# An antibody Fv against an ESAT-6-like protein

A phenylalanine lay at the centre of the helical binding site on this ESAT-6-like protein from Lachnospiraceae, touched by both chains of the starting Fv. All structures and effects on binding described here were computed, and none was measured.

Target: MAERMANNLESFNGDIDEYRVHLQQLTDHFNEMITHMSELNSMWEGEAHNDFLSTFEVDKSKTFAMLDDFKKVLSELEFAHTEYSQCENNISNMIEEMSV

Starting design: VH: QVQLVQSGAEVKKPGSSVKVSCKSSGGSFKNLGISWVRQAPGQGLDWMGGIYIVFGSTAYAQKFQGRVTISADIFSNTAYMELNSLTSEDTAVYFCARMKMGDLDVVMDVWGQGTTVTVSS VL: QSALTQPPAVSGTPGQRVTISCSGSDSDVGYLDINWYQQFPGTAPKLLIYSNNKRHSVVPDRFSGSKSGTSASLAISGLQSEDEAEYYCAAFDGRYEVWVFGGGTQLTVL

Here is the predicted structure of the unmutated complex.
């Protein structure tokens, strides 16, 4: 029981870390897009450019909202991992006290 | 290294308007955008609004909605904040700050020196 | 009222560790990532901590940040007299693309 719980906690922590890496990759790609748009904006004016900006404005807003949602999920997972780890420590301490 | 240089101090009468500039030096606007934050004497930081320069869009704090206009000129690397219908309660130091992506969030990593606006009759 | 709550003042003596708390009032703001800004009198704020716990460049490692649930904390170890300043927590709310600032905490070094 305790050994399975410890192994599940390590696997759970690994999944949380992988999730965080994927969010960082999303943010990195978003930063690359911002850089490219900055370059295009310096070379491009007019009605077609304004239409392009309006489309990317929607994508920006969706990206920010999505990042907030994903970070909330990440925070909840990290909190759950912490609570399970504390529970495991409390159980381990109780077992040691019984052995003495 | 990017620096933000703001226009000089202003003394204004009630009912008038003020327009503060914020120029990026050491490079062009290669950032997410510019925020404007003010601080009245002895008070905390009060976010007014910002412009997402790359996307050409703005957002404003509800408190300033209808009184503030934020704009930018990409070719001069300058952002502007105009506040209308001034009262003595608008006496403050006005800061601009660069917004960029941090890790998973937006940060204000470079700040201007501040512009003191005094509103008196 | 700010949706981010800070104590108005904290104090400590040189060499001690002090903490400054920042708590969100609900799930709308409480789960946002927290930035910390330092401001000396008569100067602009400067970024210390972003993404809850990452130090901005050139910030000494005796400054650290943490967050658990809706509660964030800035810790300053090895307190020095030059740390006497005002400290603000802040968050970007991506849903509305606006910023929320805490009320600020004045740190006094005795």
């Amino acid at each position: 029981m305790a050994e399975r719980m410890a192994n599940n906690l390590e696997s759970f922590n690994g999944d949380i870390d992988e999730y965080r890496v994927h969010l960082q990759q999303l943010t990195d790609h978003f930063n690359e897009m911002i850089t490219h748009m900055s370059e295009l904006n310096s070379m491009w004016e007019g009605e077609a450019h304004n239409d392009f900006l309006s489309t990317f404005e929607v994508d920006k807003s969706k990206t920010f909202a999505m990042l907030d949602d994903f970070k909330k999920v990440l925070s909840e997972l990290e909190f759950a991992h912490t609570e399970y780890s504390q529970c495991e420590n409390n159980i381990s301490n109780m077992i040691e006290e019984m052995s003495v | 290294q990017v620096q933000l240089v703001q226009s000089g101090a202003e003394v204004k009468k009630p009912g008038s308007s003020v327009k503060v500039s914020c120029k990026s030096s050491g490079g062009s606007f290669k950032n997410l955008g510019i925020s404007w934050v003010r601080q009245a004497p002895g008070q905390g930081l009060d976010w007014m609004g910002g412009i997402y320069i790359v996307f050409g869009s703005t957002a404003y704090a509800q408190k300033f909605q209808g009184r503030v206009t934020i704009s930018a000129d990409i070719f001069s690397n300058t952002a502007y904040m105009e506040l209308n219908s001034l009262t003595s309660e608008d006496t403050a130091v006005y800061f601009c700050a660069r917004m960029k992506m941090g890790d998973l969030d937006v940060v204000m990593d470079v700040w201007g020196q501040g512009t003191t606006v005094t509103v008196s009759s | 009222q700010s949706a981010l709550t800070q104590p108005p003042a904290v104090s400590g003596t040189p060499g001690q560790r002090v903490t400054i708390s920042c708590s969100g009032s609900d799930s709308d703001v409480g789960y946002l990532d927290i930035n910390w800004y330092q401001q000396f009198p008569g100067t602009a704020p400067k970024l210390l901590i972003y993404s809850n716990n990452k130090r901005h460049s050139v910030v000494p490692d005796r400054f650290s940040g943490s967050k658990s649930g809706t509660s964030a904390s800035l810790a300053i170890s090895g307190l020095q007299s030059e740390d006497e300043a005002e400290y603000y927590c802040a968050a970007f709310d991506g849903r509305y693309e606006v910023w929320v600032f805490g009320g600020g905490t004045q740190l006094t070094v005795l």

Numbering is sequential along each chain. HC and LC mark the binder's heavy and light chains, and unprefixed residues, such as that central Phe64, are the target's. Each design was built from and compared with the parent, the best design so far.

1. HC Y52S + HC F55M + HC D105T + LC E97Y. HC Tyr52 had rested on Lys60, HC Phe55 lay in a patch including Phe30, Ile34, Met37 and Phe56, and HC Asp105 grazed Lys71. LC Glu97 had a salt bridge to Lys60, a hydrogen bond to Ser61 and contact with Phe64. The design scored far below the parent. It could not be placed reliably on the target, perhaps because two rings and a charge pair were lost together.

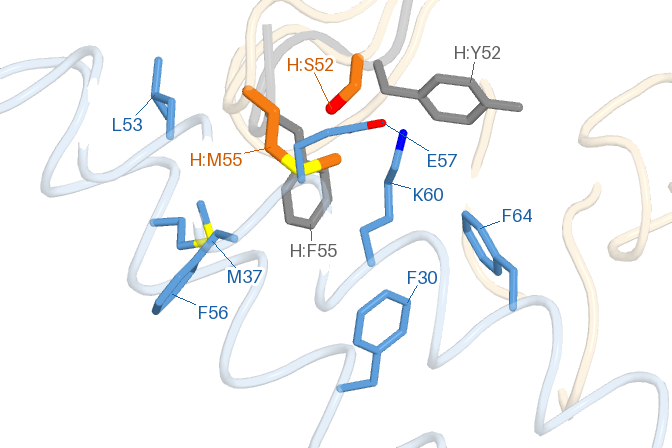
HC F55M + HC Y52S overlaid on the parent's pose near Met37, Phe56 and Lys60, with old side chains gray, new ones orange and target residues blue. Throughout, dashed lines are the polar contacts of just the one model drawn; some don't hold up in repeat predictions, and the text doesn't count them.

2. HC F29Y + HC S57T + LC G94K + LC E97K. HC Phe29 had brushed Ser38, HC Ser57 and LC Glu97 both engaged Lys60, and LC Gly94 made a backbone hydrogen bond to Asp68. These edits were expected to hurt greatly. No dependable complex emerged, and repulsion between LC Lys97 and Lys60 was one possible cause.

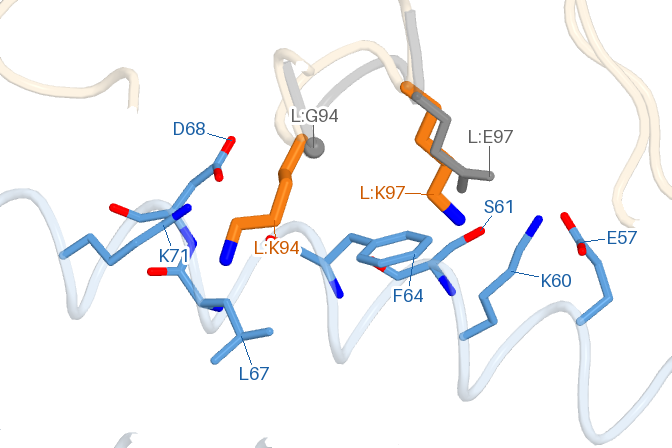
LC E97K + LC G94K on the parent's pose, near Lys60, Phe64 and Asp68.

3. HC V54I + LC S27E + LC L32Y + LC E97S. HC Val54 had contacted Ile34, Met37 and Ser38, LC Ser27 had no steady partner, LC Leu32 skimmed Asp68, and LC Glu97 paired with Lys60. The result scored far below the parent. Its placement was uncertain, and losing the salt bridge may have contributed.

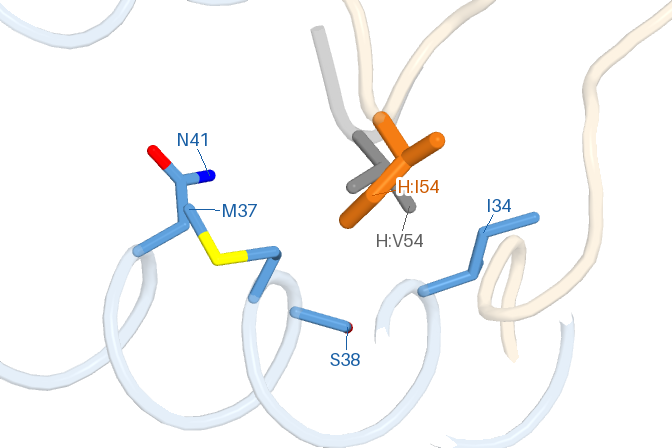
HC V54I beside Ile34, Met37, Ser38 and Asn41.

4. HC V54M + HC F55N + HC L104D + LC Y31R. HC Val54 and HC Phe55 had covered Ile34 and Met37, HC Leu104 lay against Leu23 and Lys71, and LC Tyr31 against Lys72 and Ser75. The combination was expected to hurt severely. Its contacts were unresolved, but polar replacements plausibly suited the nonpolar patches poorly.

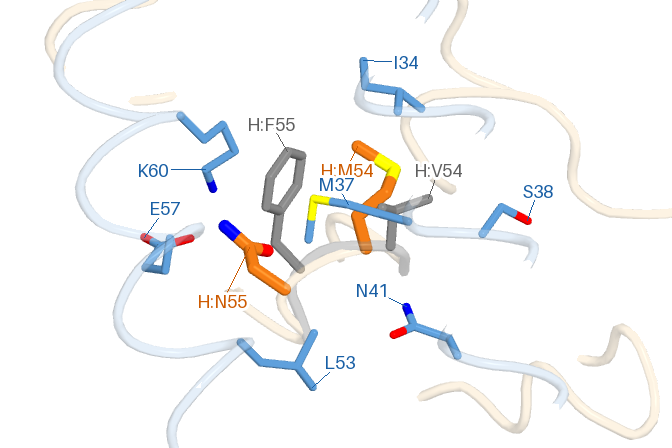
HC F55N + HC V54M on the parent's pose, near Ile34, Met37 and Leu53.

5. HC V54I + LC K54Y. HC Val54 had touched Ile34, Met37 and Ser38, while LC Lys54 made no lasting contact. This design scored about level with the parent, which was retained. HC Ile54 kept only Ser38, and LC Tyr54 hydrogen-bonded to Gln24, so gains and losses may have cancelled.

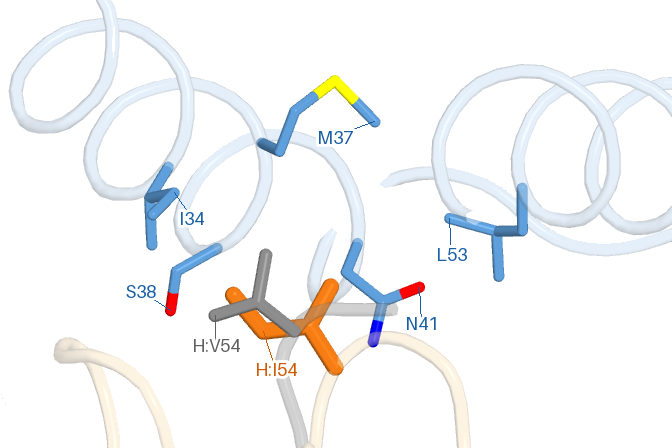
HC V54I with Ile34, Met37, Ser38 and Leu53.

6. HC K30I replaced a lysine that just reached Ser38. It was expected to make little difference and was not kept. The isoleucine settled against Ser38, apparently a minor gain, while HC Phe55 lost Met33 and Met37.

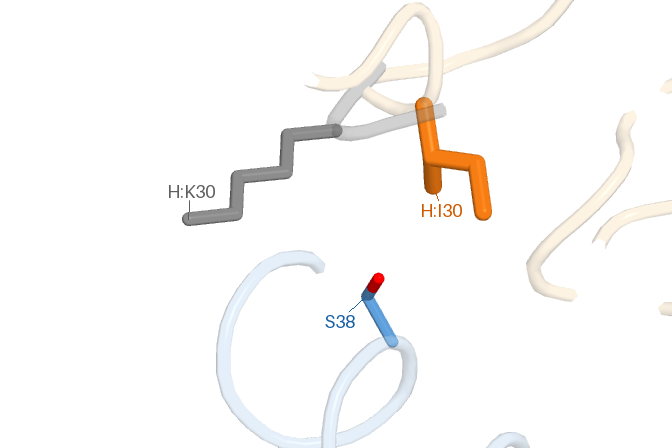
HC K30I next to Ser38.

7. HC N31I + HC L104N + LC Y31T + LC G94Y. HC Asn31 had grazed Ile34, HC Leu104 met Leu23 and Lys71, LC Tyr31 met Lys72 and Ser75, and LC Gly94 hydrogen-bonded to Asp68. The design scored far below the parent and had no trustworthy pose. Lost nonpolar surface or crowding at the former glycine could have been responsible.

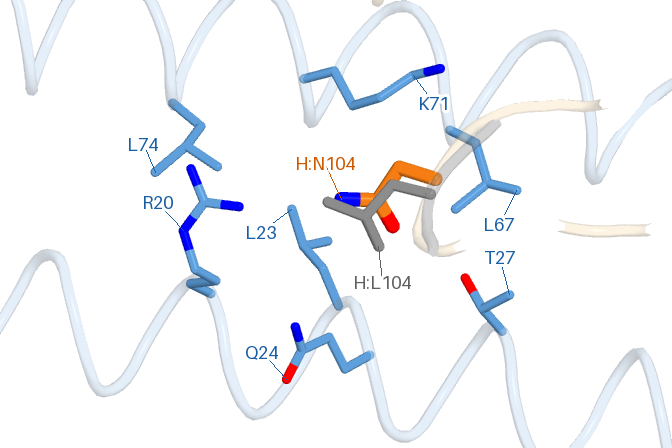
HC L104N on the parent's pose, near Leu23, Leu67 and Lys71.

8. HC F29T + HC D103Y + LC G94R + LC E97L. HC Phe29 had lightly touched Ser38, HC Asp103 hydrogen-bonded to Gln24 and Thr27, and LC Gly94 and LC Glu97 held Asp68 and Lys60, respectively. Together the edits were expected to hurt badly. The binding position became unclear, possibly because polar partners were removed on both target helices.

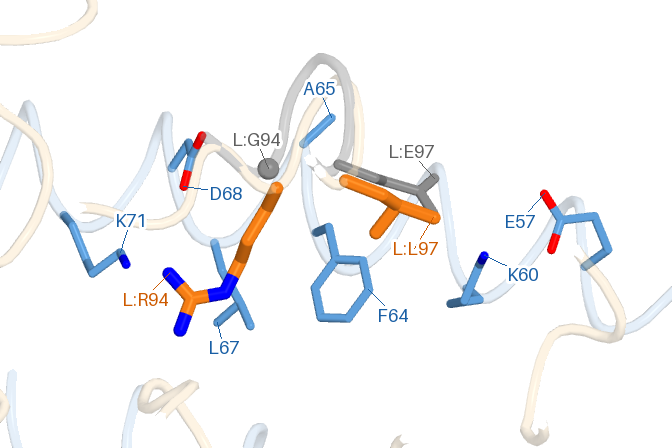
LC G94R + LC E97L on the parent's pose, near Lys60, Phe64 and Asp68.

9. LC F92N replaced a CDR-L3 ring that had leaned on Phe64. This single edit scored far below the parent. No reliable complex remained, suggesting that a small polar amide could not stand in for the ring against Phe64.

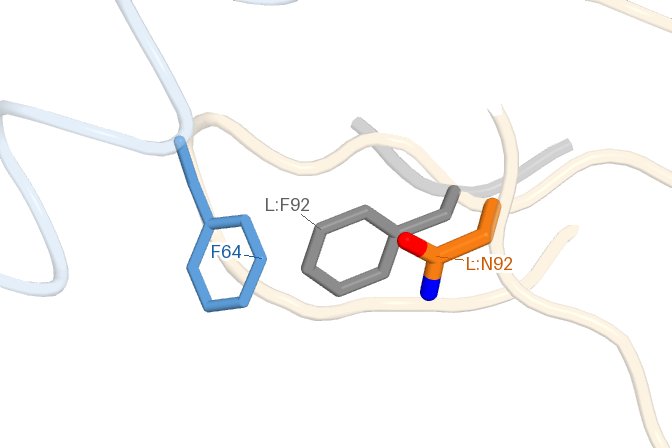
LC F92N beside Phe64.

10. HC Y52D + HC V54N + LC K54S + LC E97N. HC Tyr52 and LC Glu97 had both contacted Lys60, HC Val54 sat on Ile34, Met37 and Ser38, and LC Lys54 had no steady partner. The set was expected to hurt heavily. Its pose was unsettled, perhaps through reduced packing and loss of the original salt bridge.

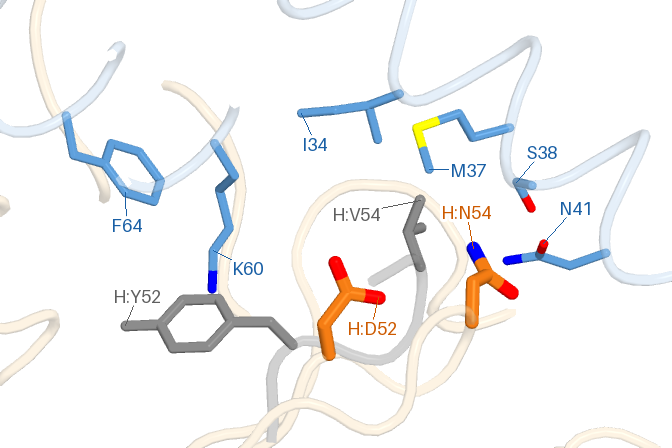
HC V54N + HC Y52D on the parent's pose, near Ile34, Met37 and Lys60.

11. HC Y52H + LC L32G. The tyrosine had lain along Lys60, and the leucine scarcely reached Asp68. The pair scored much like the parent and was not carried forward. HC His52 still met Lys60, suggesting that another ring could serve there, while LC Gly32 had no steady contact.

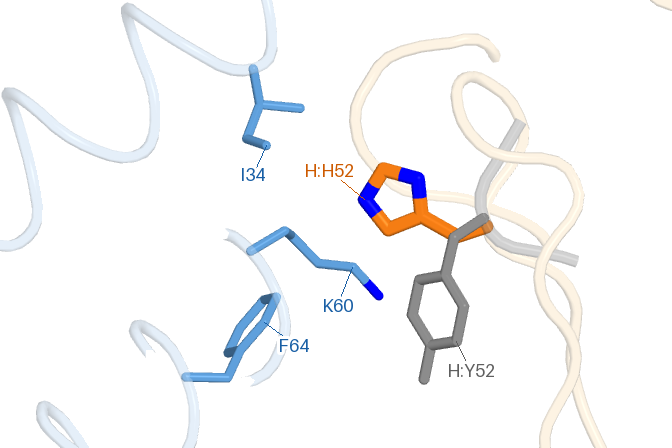
HC Y52H with Ile34, Lys60 and Phe64.

12. HC Y52F + HC L104I. HC Tyr52 had touched Lys60, and HC Leu104 had touched Leu23 and Lys71. The design scored above the parent and replaced it. Both new residues kept those contacts, with HC Phe52 adding Phe64 and HC Ile104 adding Leu67. LC Asp33 also switched its salt bridge from Lys71 to Arg20. Fuller nonpolar packing was a plausible reason, though neither edit was tested alone.

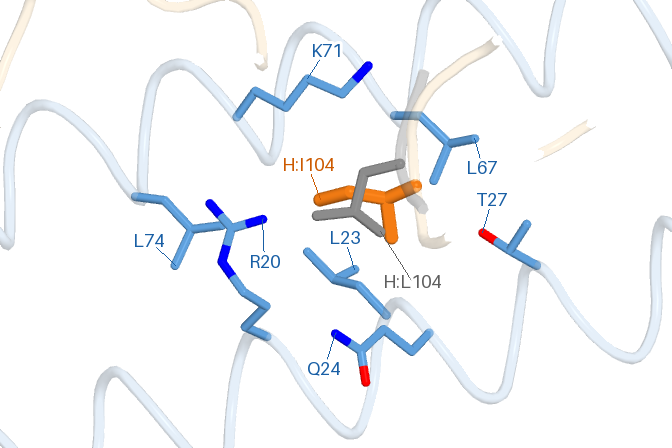
HC L104I among Leu23, Leu67 and Lys71.

13. LC N52Y + LC E97R. LC Asn52 had brushed Arg20, while LC Glu97 engaged Lys60, Ser61 and Phe64 despite the like charge of nearby Glu57. The pair was expected to hurt sharply. The complex could not be modelled with confidence, and a positive charge facing Lys60 was the likelier cause.

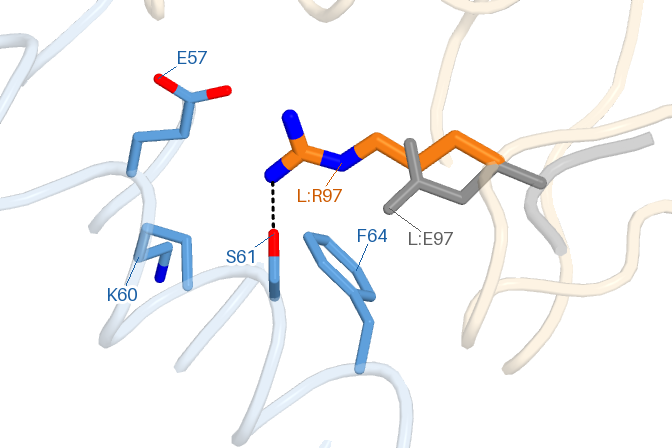
LC E97R near Glu57, Lys60, Ser61 and Phe64.

14. HC K30S + HC F52Y + HC S57W + LC Y31W. HC Lys30 had skimmed Ser38, HC Phe52 met Lys60 and Phe64, HC Ser57 met Glu57 and Lys60, and LC Tyr31 lay on Lys71 and Lys72. These edits were expected to help, and the design became the parent. HC Trp57 spread across Phe56, Glu57 and Lys60, and LC Trp31 covered Lys72 and Ser75. HC Ser30 had no steady contact, the restored HC Tyr52 kept only Lys60, and HC Asn31 gained Ile34 and Thr35. The broad tryptophan rings may have buried more surface, but no single edit could be credited.

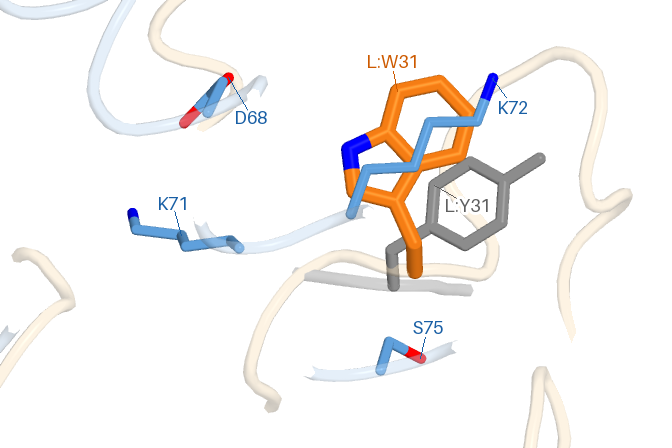
LC Y31W with Asp68, Lys71, Lys72 and Ser75.

15. LC D93M replaced an aspartate lying close to Asp68. It scored above the parent and was carried forward. The methionine hardly touched Asp68, so relief of charge repulsion seemed a likelier explanation than its own packing. Nearby, LC Arg95 gained a salt bridge to Asp69, and LC Leu32 reached Lys71.

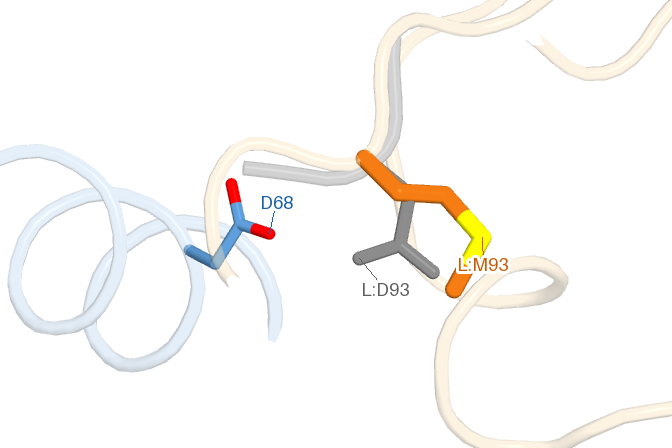
LC D93M beside Asp68.

16. LC D33Y replaced the aspartate that formed a salt bridge with Arg20. The design scored far below the parent. With no dependable pose, the lost charge pair and the added bulk both remained possible causes.

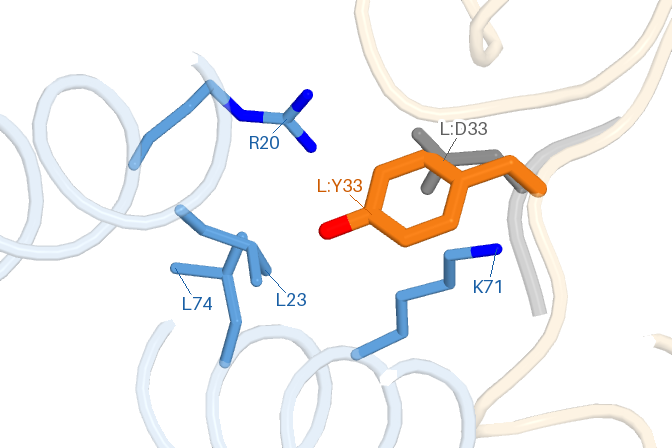
LC D33Y on the parent's pose, near Arg20, Leu23 and Lys71.

Design 15 was the best overall, carrying HC K30S + HC S57W + HC L104I + LC Y31W + LC D93M. It scored far above the start, and its interface was predicted with moderate confidence.

Final design: VH: QVQLVQSGAEVKKPGSSVKVSCKSSGGSFSNLGISWVRQAPGQGLDWMGGIYIVFGWTAYAQKFQGRVTISADIFSNTAYMELNSLTSEDTAVYFCARMKMGDIDVVMDVWGQGTTVTVSS VL: QSALTQPPAVSGTPGQRVTISCSGSDSDVGWLDINWYQQFPGTAPKLLIYSNNKRHSVVPDRFSGSKSGTSASLAISGLQSEDEAEYYCAAFMGRYEVWVFGGGTQLTVL

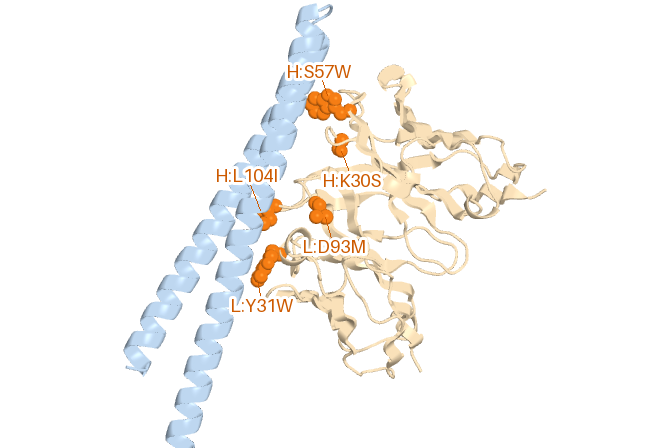
The final complex, with the target pale blue, the binder pale orange and side chains changed from the start as orange spheres.

The predictions favored an aromatic ring at LC 92 against Phe64, an acid at LC 33 near Arg20, and an uncharged residue at LC 93 beside Asp68. These had the clearest support, each from a single edit.

Combined edits pointed, less directly, to tryptophans at HC 57 over Phe56 and Lys60 and at LC 31 over Lys72 and Ser75, and to a branched nonpolar residue at HC 104 against Leu23. Tyrosine, phenylalanine and histidine all appeared acceptable at HC 52, and every improved design kept HC Phe55 near Phe56 and LC Glu97 paired with Lys60.

The predictions disfavored every design that replaced LC Glu97, enlarged LC Gly94, or put a polar residue at HC 55 or HC 104, although those edits always came with others.